The target was the TrpR-like protein YerC/YecD from Eubacteriales.

Target sequence: MTKQPDERKALLFSAVLSLKTPEECENFFCDLCTKTELREMTKRLWAAKLILEGKKYSEIVEETGLSTATITRVNGSLRDGSEGYMTVLSRILKNTEEGK

Starting antibody Fv, numbered sequentially along each chain: VH: DVQLQESGPSLVKPSQTLSLTCSVTGDSVADGEWSWIRKFPGNRLEYMGYVGAGDKTSYNPSLKSRISITRDTSKNQYYLDLNSVTTEDTATYYCANPMGHYWGQGTLVTVSA VL: DIVLTQSPATLSVTPGNSVSLSCRASQSVGARMHWYQQKSHESPRLLIKAVSLRMSGIPSRFSGSGSGTDFTLSINSVETEDFGMYFCQQSYKGRTTFGGGTKLEIK

A model of the two together, with the target as the first chain:
């Protein structure tokens, strides 16, 4: 078993799972990430949302400023990746619909 | 907004190659992935495969020895070639993106002698 | 391969009543379960993506739920335009398969 890389991942994931409010998320990610890193992460997640919603690539480029190469990688993760985008977005977007 | 339209023959003889074209408007074939799906008599849908960026393909294993999906970005089209057809390949053929947001109207292809 | 079993094969309903369409997968598909409607002489129309994400333009009377191997499409207060075929589709690890469909018809 690889100890140090697995232990660092476990700490990160425990930290993320402990966040309770948008303010806590903001503070944690602003400390953890550079502004550029956080911006790029938010753009990739937004692109994943737009792909699921059926937006065409030109609209996704316009809304996010991401390259088509990056959008292609996000789409590939949605298609046959680790289930991360699909799992999280199905929960978050479902909750928004139910709150109507 | 994005529109797909199938074209090609409606009748193909057994052992020949079925060749279809999908014309895409409203977005570029160079971006994303572009798939073929068919619907048999009796309402059974079968995913056939797709072509994507870098001409990367993914095919249904049951068709892998017979299928080729290609694209021409200058014409904004992509193509289905299905070799060695039999009457069991009679179906309505659709072009669609793999995520299922855009579908063509479908084209009925009959394989008979 | 992952087999999707839809039940019932045919569902007869009076407009105004609510229905649930079932899709059972032969193994877990995570959140990669999607629902389509297909009316006579039309192409499939994506209704629900990723279990519960309703597509733009789809009426709010359509909703999806489920997890693991059991998934449901619910239609609250069925309208006459809702009659037709409904298919579930999974895309787990890129190996797309479809269910056999449920025909929704007027009782």

All structures and outcomes here were predicted by computation, not measured in an assay.

The first mutant was heavy Tyr50Trp + light Arg54Trp. In CDR-H2, Tyr50 lay against target Arg79 and hydrogen-bonded to it, while in CDR-L2, Arg54 formed a salt bridge with target Glu97. According to the structural model, the pair left binding essentially unaffected, and the starting design remained the incumbent. Both polar interactions disappeared, but heavy Trp50 still covered Arg79 and light Trp54 rested on target Asn95 and Glu97. Aromatic contact may have compensated.

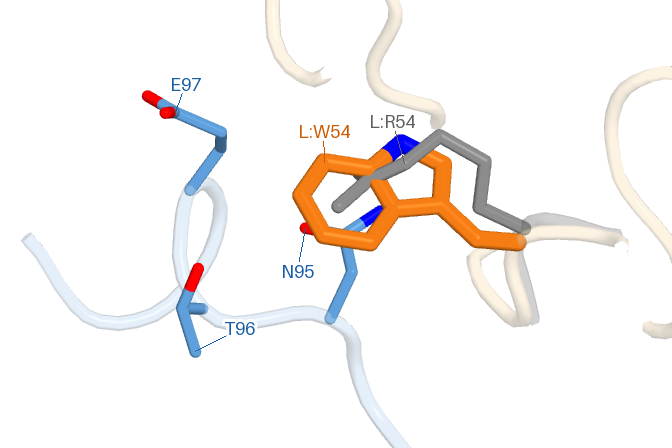
Light Arg54Trp is shown near target Asn95 and Glu97, with the old side chain gray, the new one orange and target residues blue. Only one of the repeated predictions is pictured each time, with dashes for its possible hydrogen bonds; the text goes by what most predictions agree on, which may be fewer bonds.

Heavy His101Lys changed a CDR-H3 residue that fitted against target Leu52 and Gly54 and hydrogen-bonded to the backbone of both. With this mutation, the predicted association deteriorated, and histidine was kept. The lysine only grazed Gly54 and made neither bond. A flexible chain probably could not replace a ring that supplied packing and oriented hydrogen bonds together.

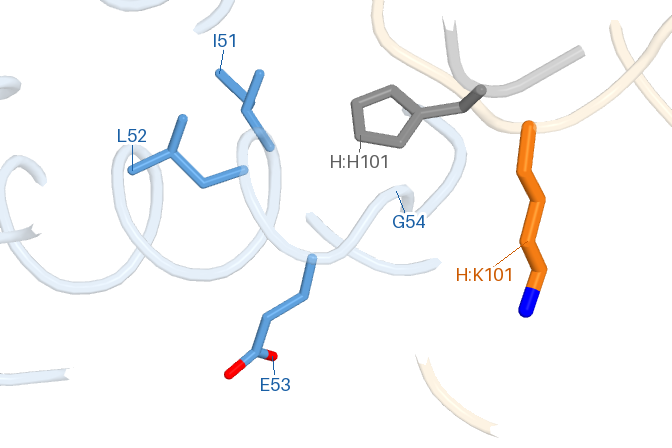
Heavy His101Lys is shown with target Leu52, Glu53 and Gly54.

Light Gly94Tyr added a side chain in CDR-L3, where glycine had scarcely reached target Arg79 and Asp80. This form was predicted to perform on a par with the incumbent and was set aside. The tyrosine leaned on Asp80, but light Tyr92 left target Glu83 and light Arg32 lost its backbone bond to target Ser77, perhaps cancelling any gain.

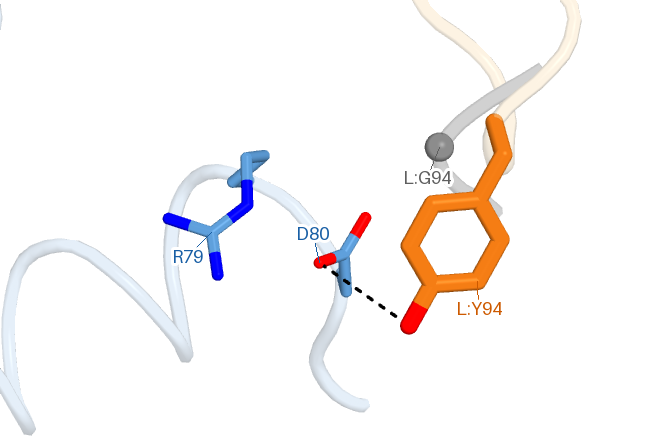
Light Gly94Tyr is shown with target Arg79 and Asp80.

Heavy Asp31His + Glu33Asp altered CDR-H1. Asp31 lay against target Tyr57 and Thr68, while Glu33 hydrogen-bonded to target Asn75 and formed a salt bridge with Arg79. Predicted binding rose, and the double mutant became the incumbent. Both new residues kept their predecessors' partners, so the contacts offered little explanation. Histidine may have suited the uncharged Tyr57 patch, or the shorter acid may have held Arg79 more snugly, but neither mutation could be credited alone.

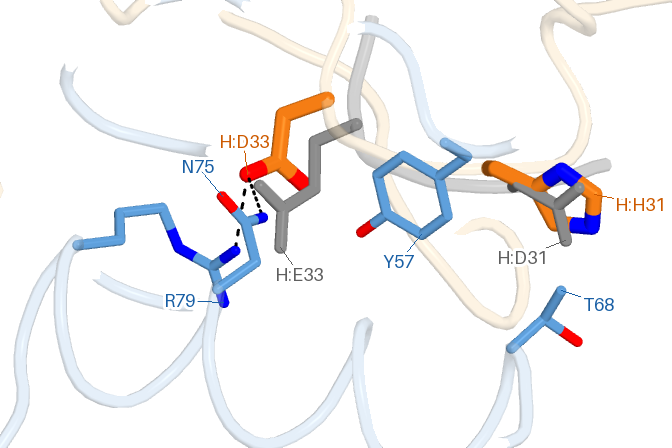
Heavy Asp31His + Glu33Asp is shown with target Tyr57, Thr68, Asn75 and Arg79.

Heavy Asp33Asn replaced the acid engaging target Asn75 and Arg79 with an amide of nearly the same size. Taken on its own, it appeared to disfavor binding in the model, and aspartate stayed. The asparagine lost Arg79 and only brushed Asn75, suggesting that negative charge anchored this position.

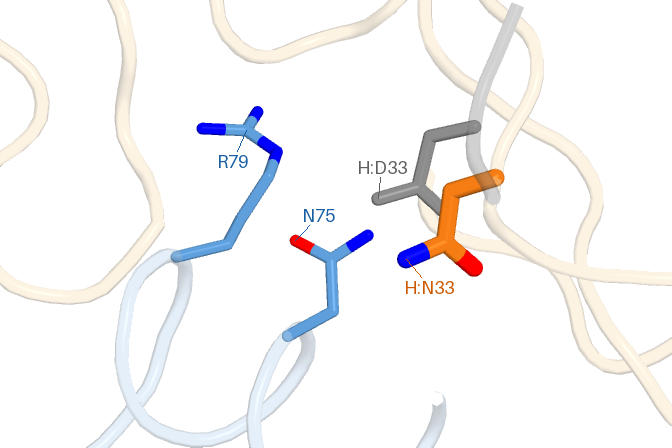
Heavy Asp33Asn is shown with target Asn75 and Arg79.

Light Arg32Ser shortened a CDR-L1 residue that hydrogen-bonded to the backbone of target Leu78 and Arg79, contacted Met86 and formed a salt bridge with Glu83. According to the model, it increased binding, and this mutant became the incumbent. Serine made a hydrogen bond to Glu83, light His34 and Ala50 settled against Met86, and the Ala50 backbone bonded to target Ser90. Despite its own interactions, the bulky arginine may have kept its neighbors from seating on the Met86 helix.

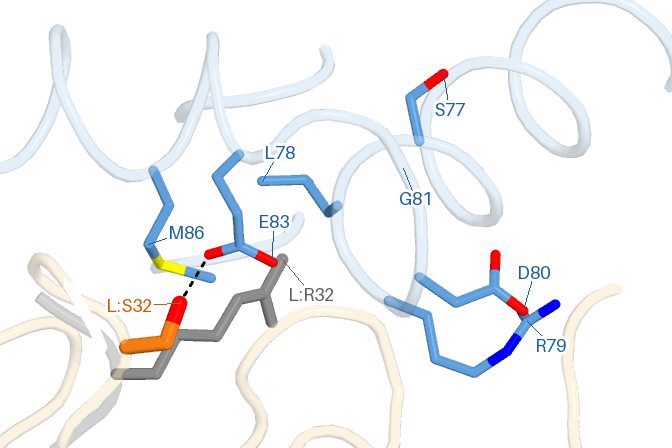
Light Arg32Ser is shown with target Leu78, Arg79, Glu83 and Met86.

Heavy Gly32Tyr enlarged a CDR-H1 residue whose backbone hydrogen-bonded to target Tyr57. With this mutation, the predicted association held, and the incumbent stood. The ring met target Ile51, Tyr57 and Asn75, and the residue bonded to the backbone of target Lys55. Loss of the original bond, and of the contact between heavy His31 and target Thr68, may have offset these additions.

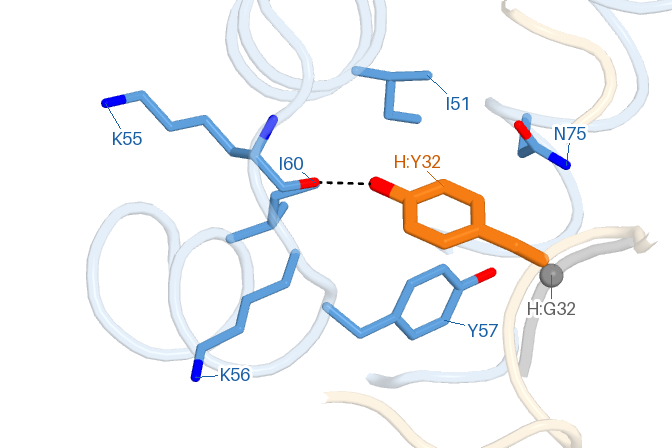
Heavy Gly32Tyr is shown with target Ile51, Lys55, Tyr57 and Asn75.

Light Ala50Lys changed the CDR-L2 alanine that nestled against target Met86 and Ser90 and bonded to the latter through its backbone. This form was predicted to perform far worse than the incumbent and was discarded. Lysine gained a salt bridge with target Glu83 and still touched Met86, but it lost Ser90, and light Ala31 and His34 both left Met86. The long side chain probably disrupted a close fit.

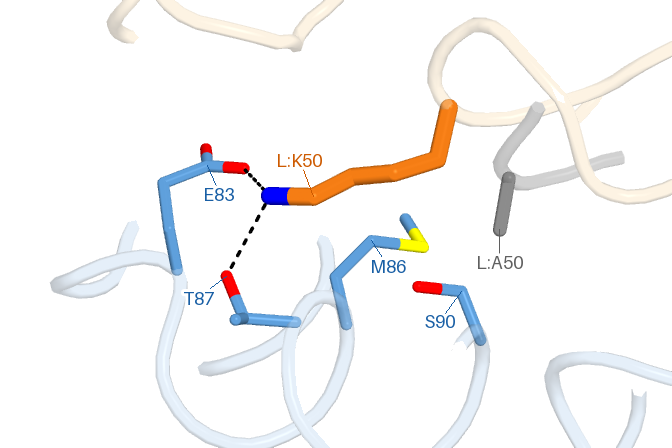
Light Ala50Lys is shown with target Glu83, Met86 and Ser90.

Light Val51Ser changed the next residue, which was only in marginal contact with target Ser90. Computed binding stayed level, and valine was retained. The serine found no lasting partner, and although light Ala31 and Ala50 lost some contact with the target, this peripheral side chain seemed to matter little.

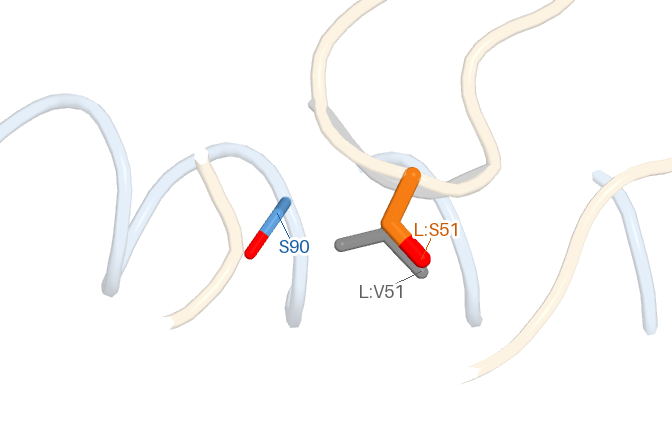
Light Val51Ser is shown with target Ser90.

Light Leu53Val trimmed a CDR-L2 side chain that skimmed target Leu52, Leu93 and Asn95. By itself, it appeared binding-neutral in the prediction and was not adopted. Valine rested on Leu93, and light Ser52 bonded to the backbone of target Ser90. A smaller aliphatic residue apparently served this hydrophobic patch equally well.

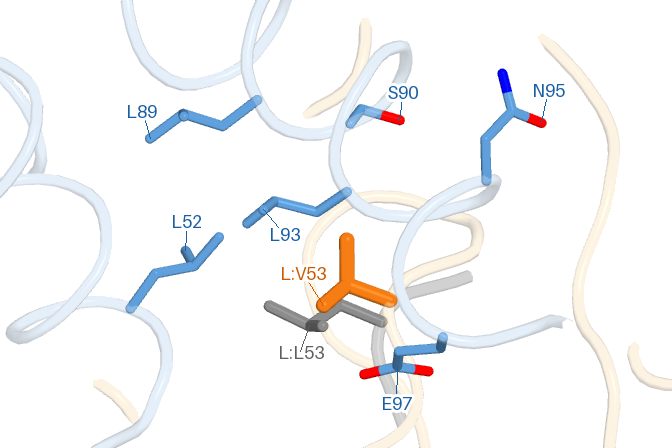
Light Leu53Val is shown with target Leu52, Leu93 and Asn95.

Heavy Ala53Pro altered a CDR-H2 residue just within reach of target Thr72. According to the model, binding was essentially unaffected, so alanine stayed. Proline made fuller contact with Thr72, but that small addition presumably counted for little.

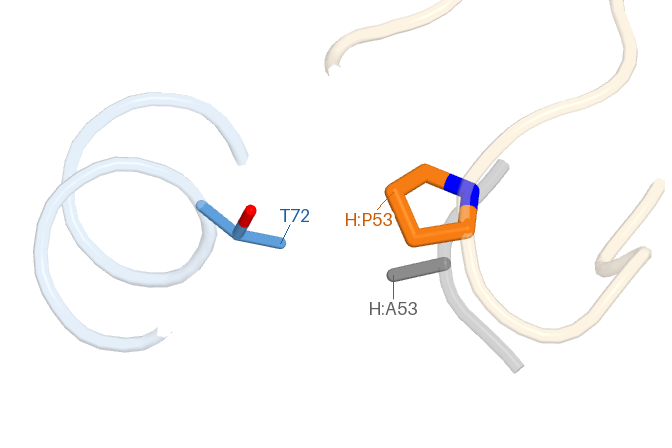
Heavy Ala53Pro is shown with target Thr72.

Light Ala50Glu placed an acid where alanine sat against target Met86 and Ser90. With it, the predicted association deteriorated sharply, and the incumbent was kept. Like lysine, glutamate retained Met86 but lost Ser90, and light Ala31 and His34 again left Met86. Since opposite charges gave the same result, the likely problem was bulk, or the burial of any charge.

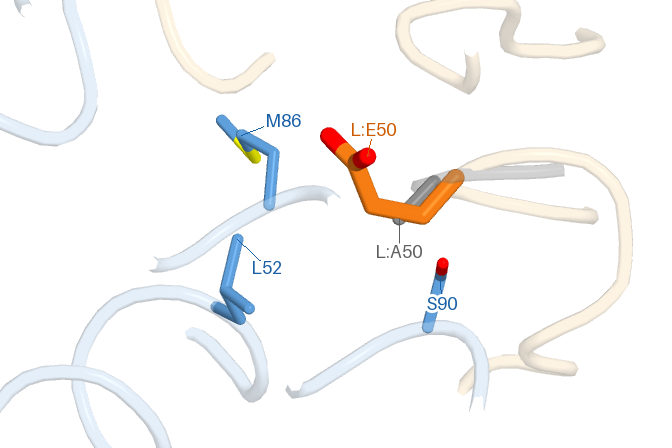
Light Ala50Glu is shown with target Leu52, Met86 and Ser90.

Heavy Pro98Phe replaced a CDR-H3 residue that had no consistent contact with the target. This form was predicted to outperform the incumbent and took its place. The phenylalanine lay against target Arg79, plausibly offering a cation–π interaction alongside the salt bridge from heavy Asp33. Removing proline may also have relaxed the loop. Light-chain contacts shifted too, with Lys93 trading target Glu83 for the backbone of Gly81.

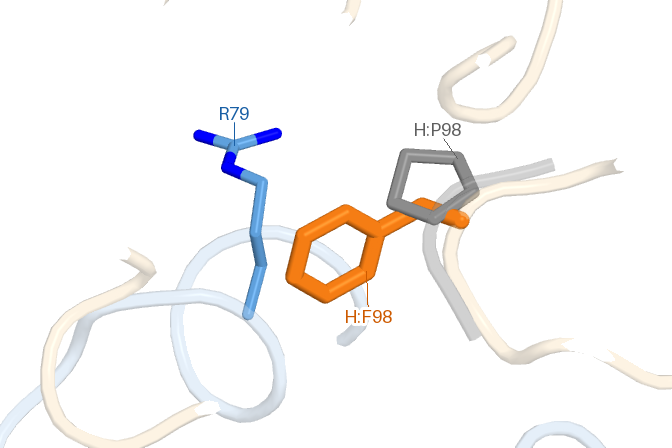
Heavy Pro98Phe is shown with target Arg79.

Light Leu53Ile changed the branching of a side chain that now rested on target Leu52 and Leu93. Predicted binding stayed level, and leucine remained. Isoleucine contacted target Leu89, Ser90 and Leu93 instead. As with valine, the patch seemed indifferent to the exact aliphatic shape.

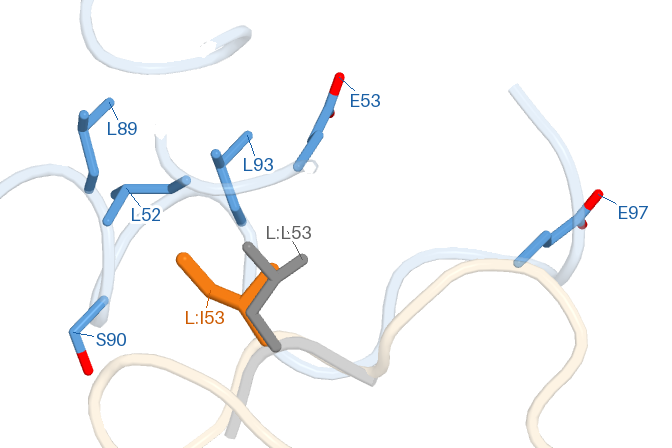
Light Leu53Ile is shown with target Leu52, Leu89, Ser90 and Leu93.

Heavy Asp33Gln + light Val29Lys changed the acid paired with target Asn75 and Arg79, along with a CDR-L1 valine at the fringe of target Glu83. Taken together, they appeared to disfavor binding in the model and were not kept. Glutamine preserved the Asn75 bond and the contact with Arg79 but not the salt bridge, while lysine remained as marginal as valine. The lost charge was the likelier cause, given the asparagine result, though the two mutations were not separated.

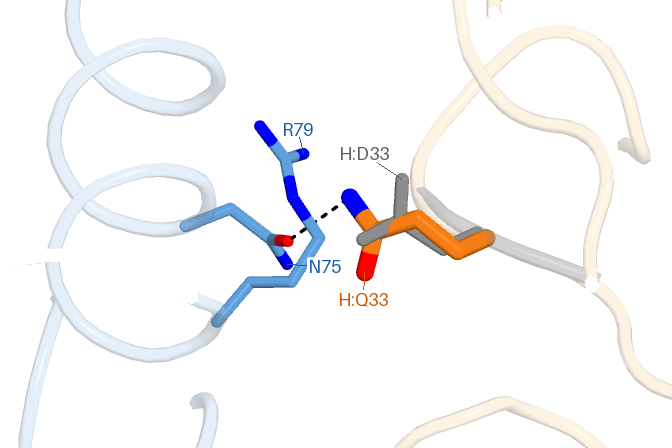
Heavy Asp33Gln is shown with target Asn75 and Arg79.

The best design carried heavy Asp31His + Glu33Asp + Pro98Phe and light Arg32Ser. It was predicted to bind far better than the starting design, with a confidently modelled interface.

Final sequence: VH: DVQLQESGPSLVKPSQTLSLTCSVTGDSVAHGDWSWIRKFPGNRLEYMGYVGAGDKTSYNPSLKSRISITRDTSKNQYYLDLNSVTTEDTATYYCANFMGHYWGQGTLVTVSA VL: DIVLTQSPATLSVTPGNSVSLSCRASQSVGASMHWYQQKSHESPRLLIKAVSLRMSGIPSRFSGSGSGTDFTLSINSVETEDFGMYFCQQSYKGRTTFGGGTKLEIK

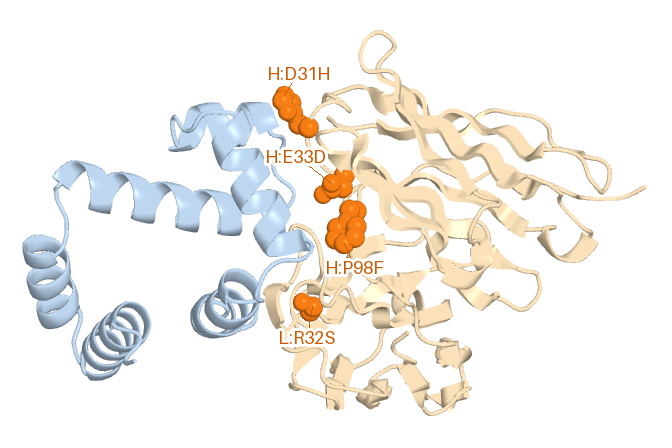
The final complex is shown with the target pale blue, the binder pale orange and the side chains that differ from the start as orange spheres.

The predictions favored a binder that surrounded target Arg79, with an acid at heavy 33 and an aromatic ring at heavy 98, alongside heavy Tyr50. They favored histidine over lysine at heavy 101, where the ring engaged target Leu52 and Gly54. Heavy His31 was compatible with target Tyr57 and Thr68, though its separate contribution was unknown. Around target Glu83, Met86 and Ser90, small residues were preferred: serine at light 32 and alanine at light 50. Light 53 accepted leucine, valine or isoleucine near target Leu93, while added contact at heavy 32, heavy 53 or light 94 brought no clear predicted gain. The changes to avoid were neutralizing heavy 33, exchanging heavy His101 for lysine and, above all, placing a long charged side chain at light 50, even one able to form a salt bridge.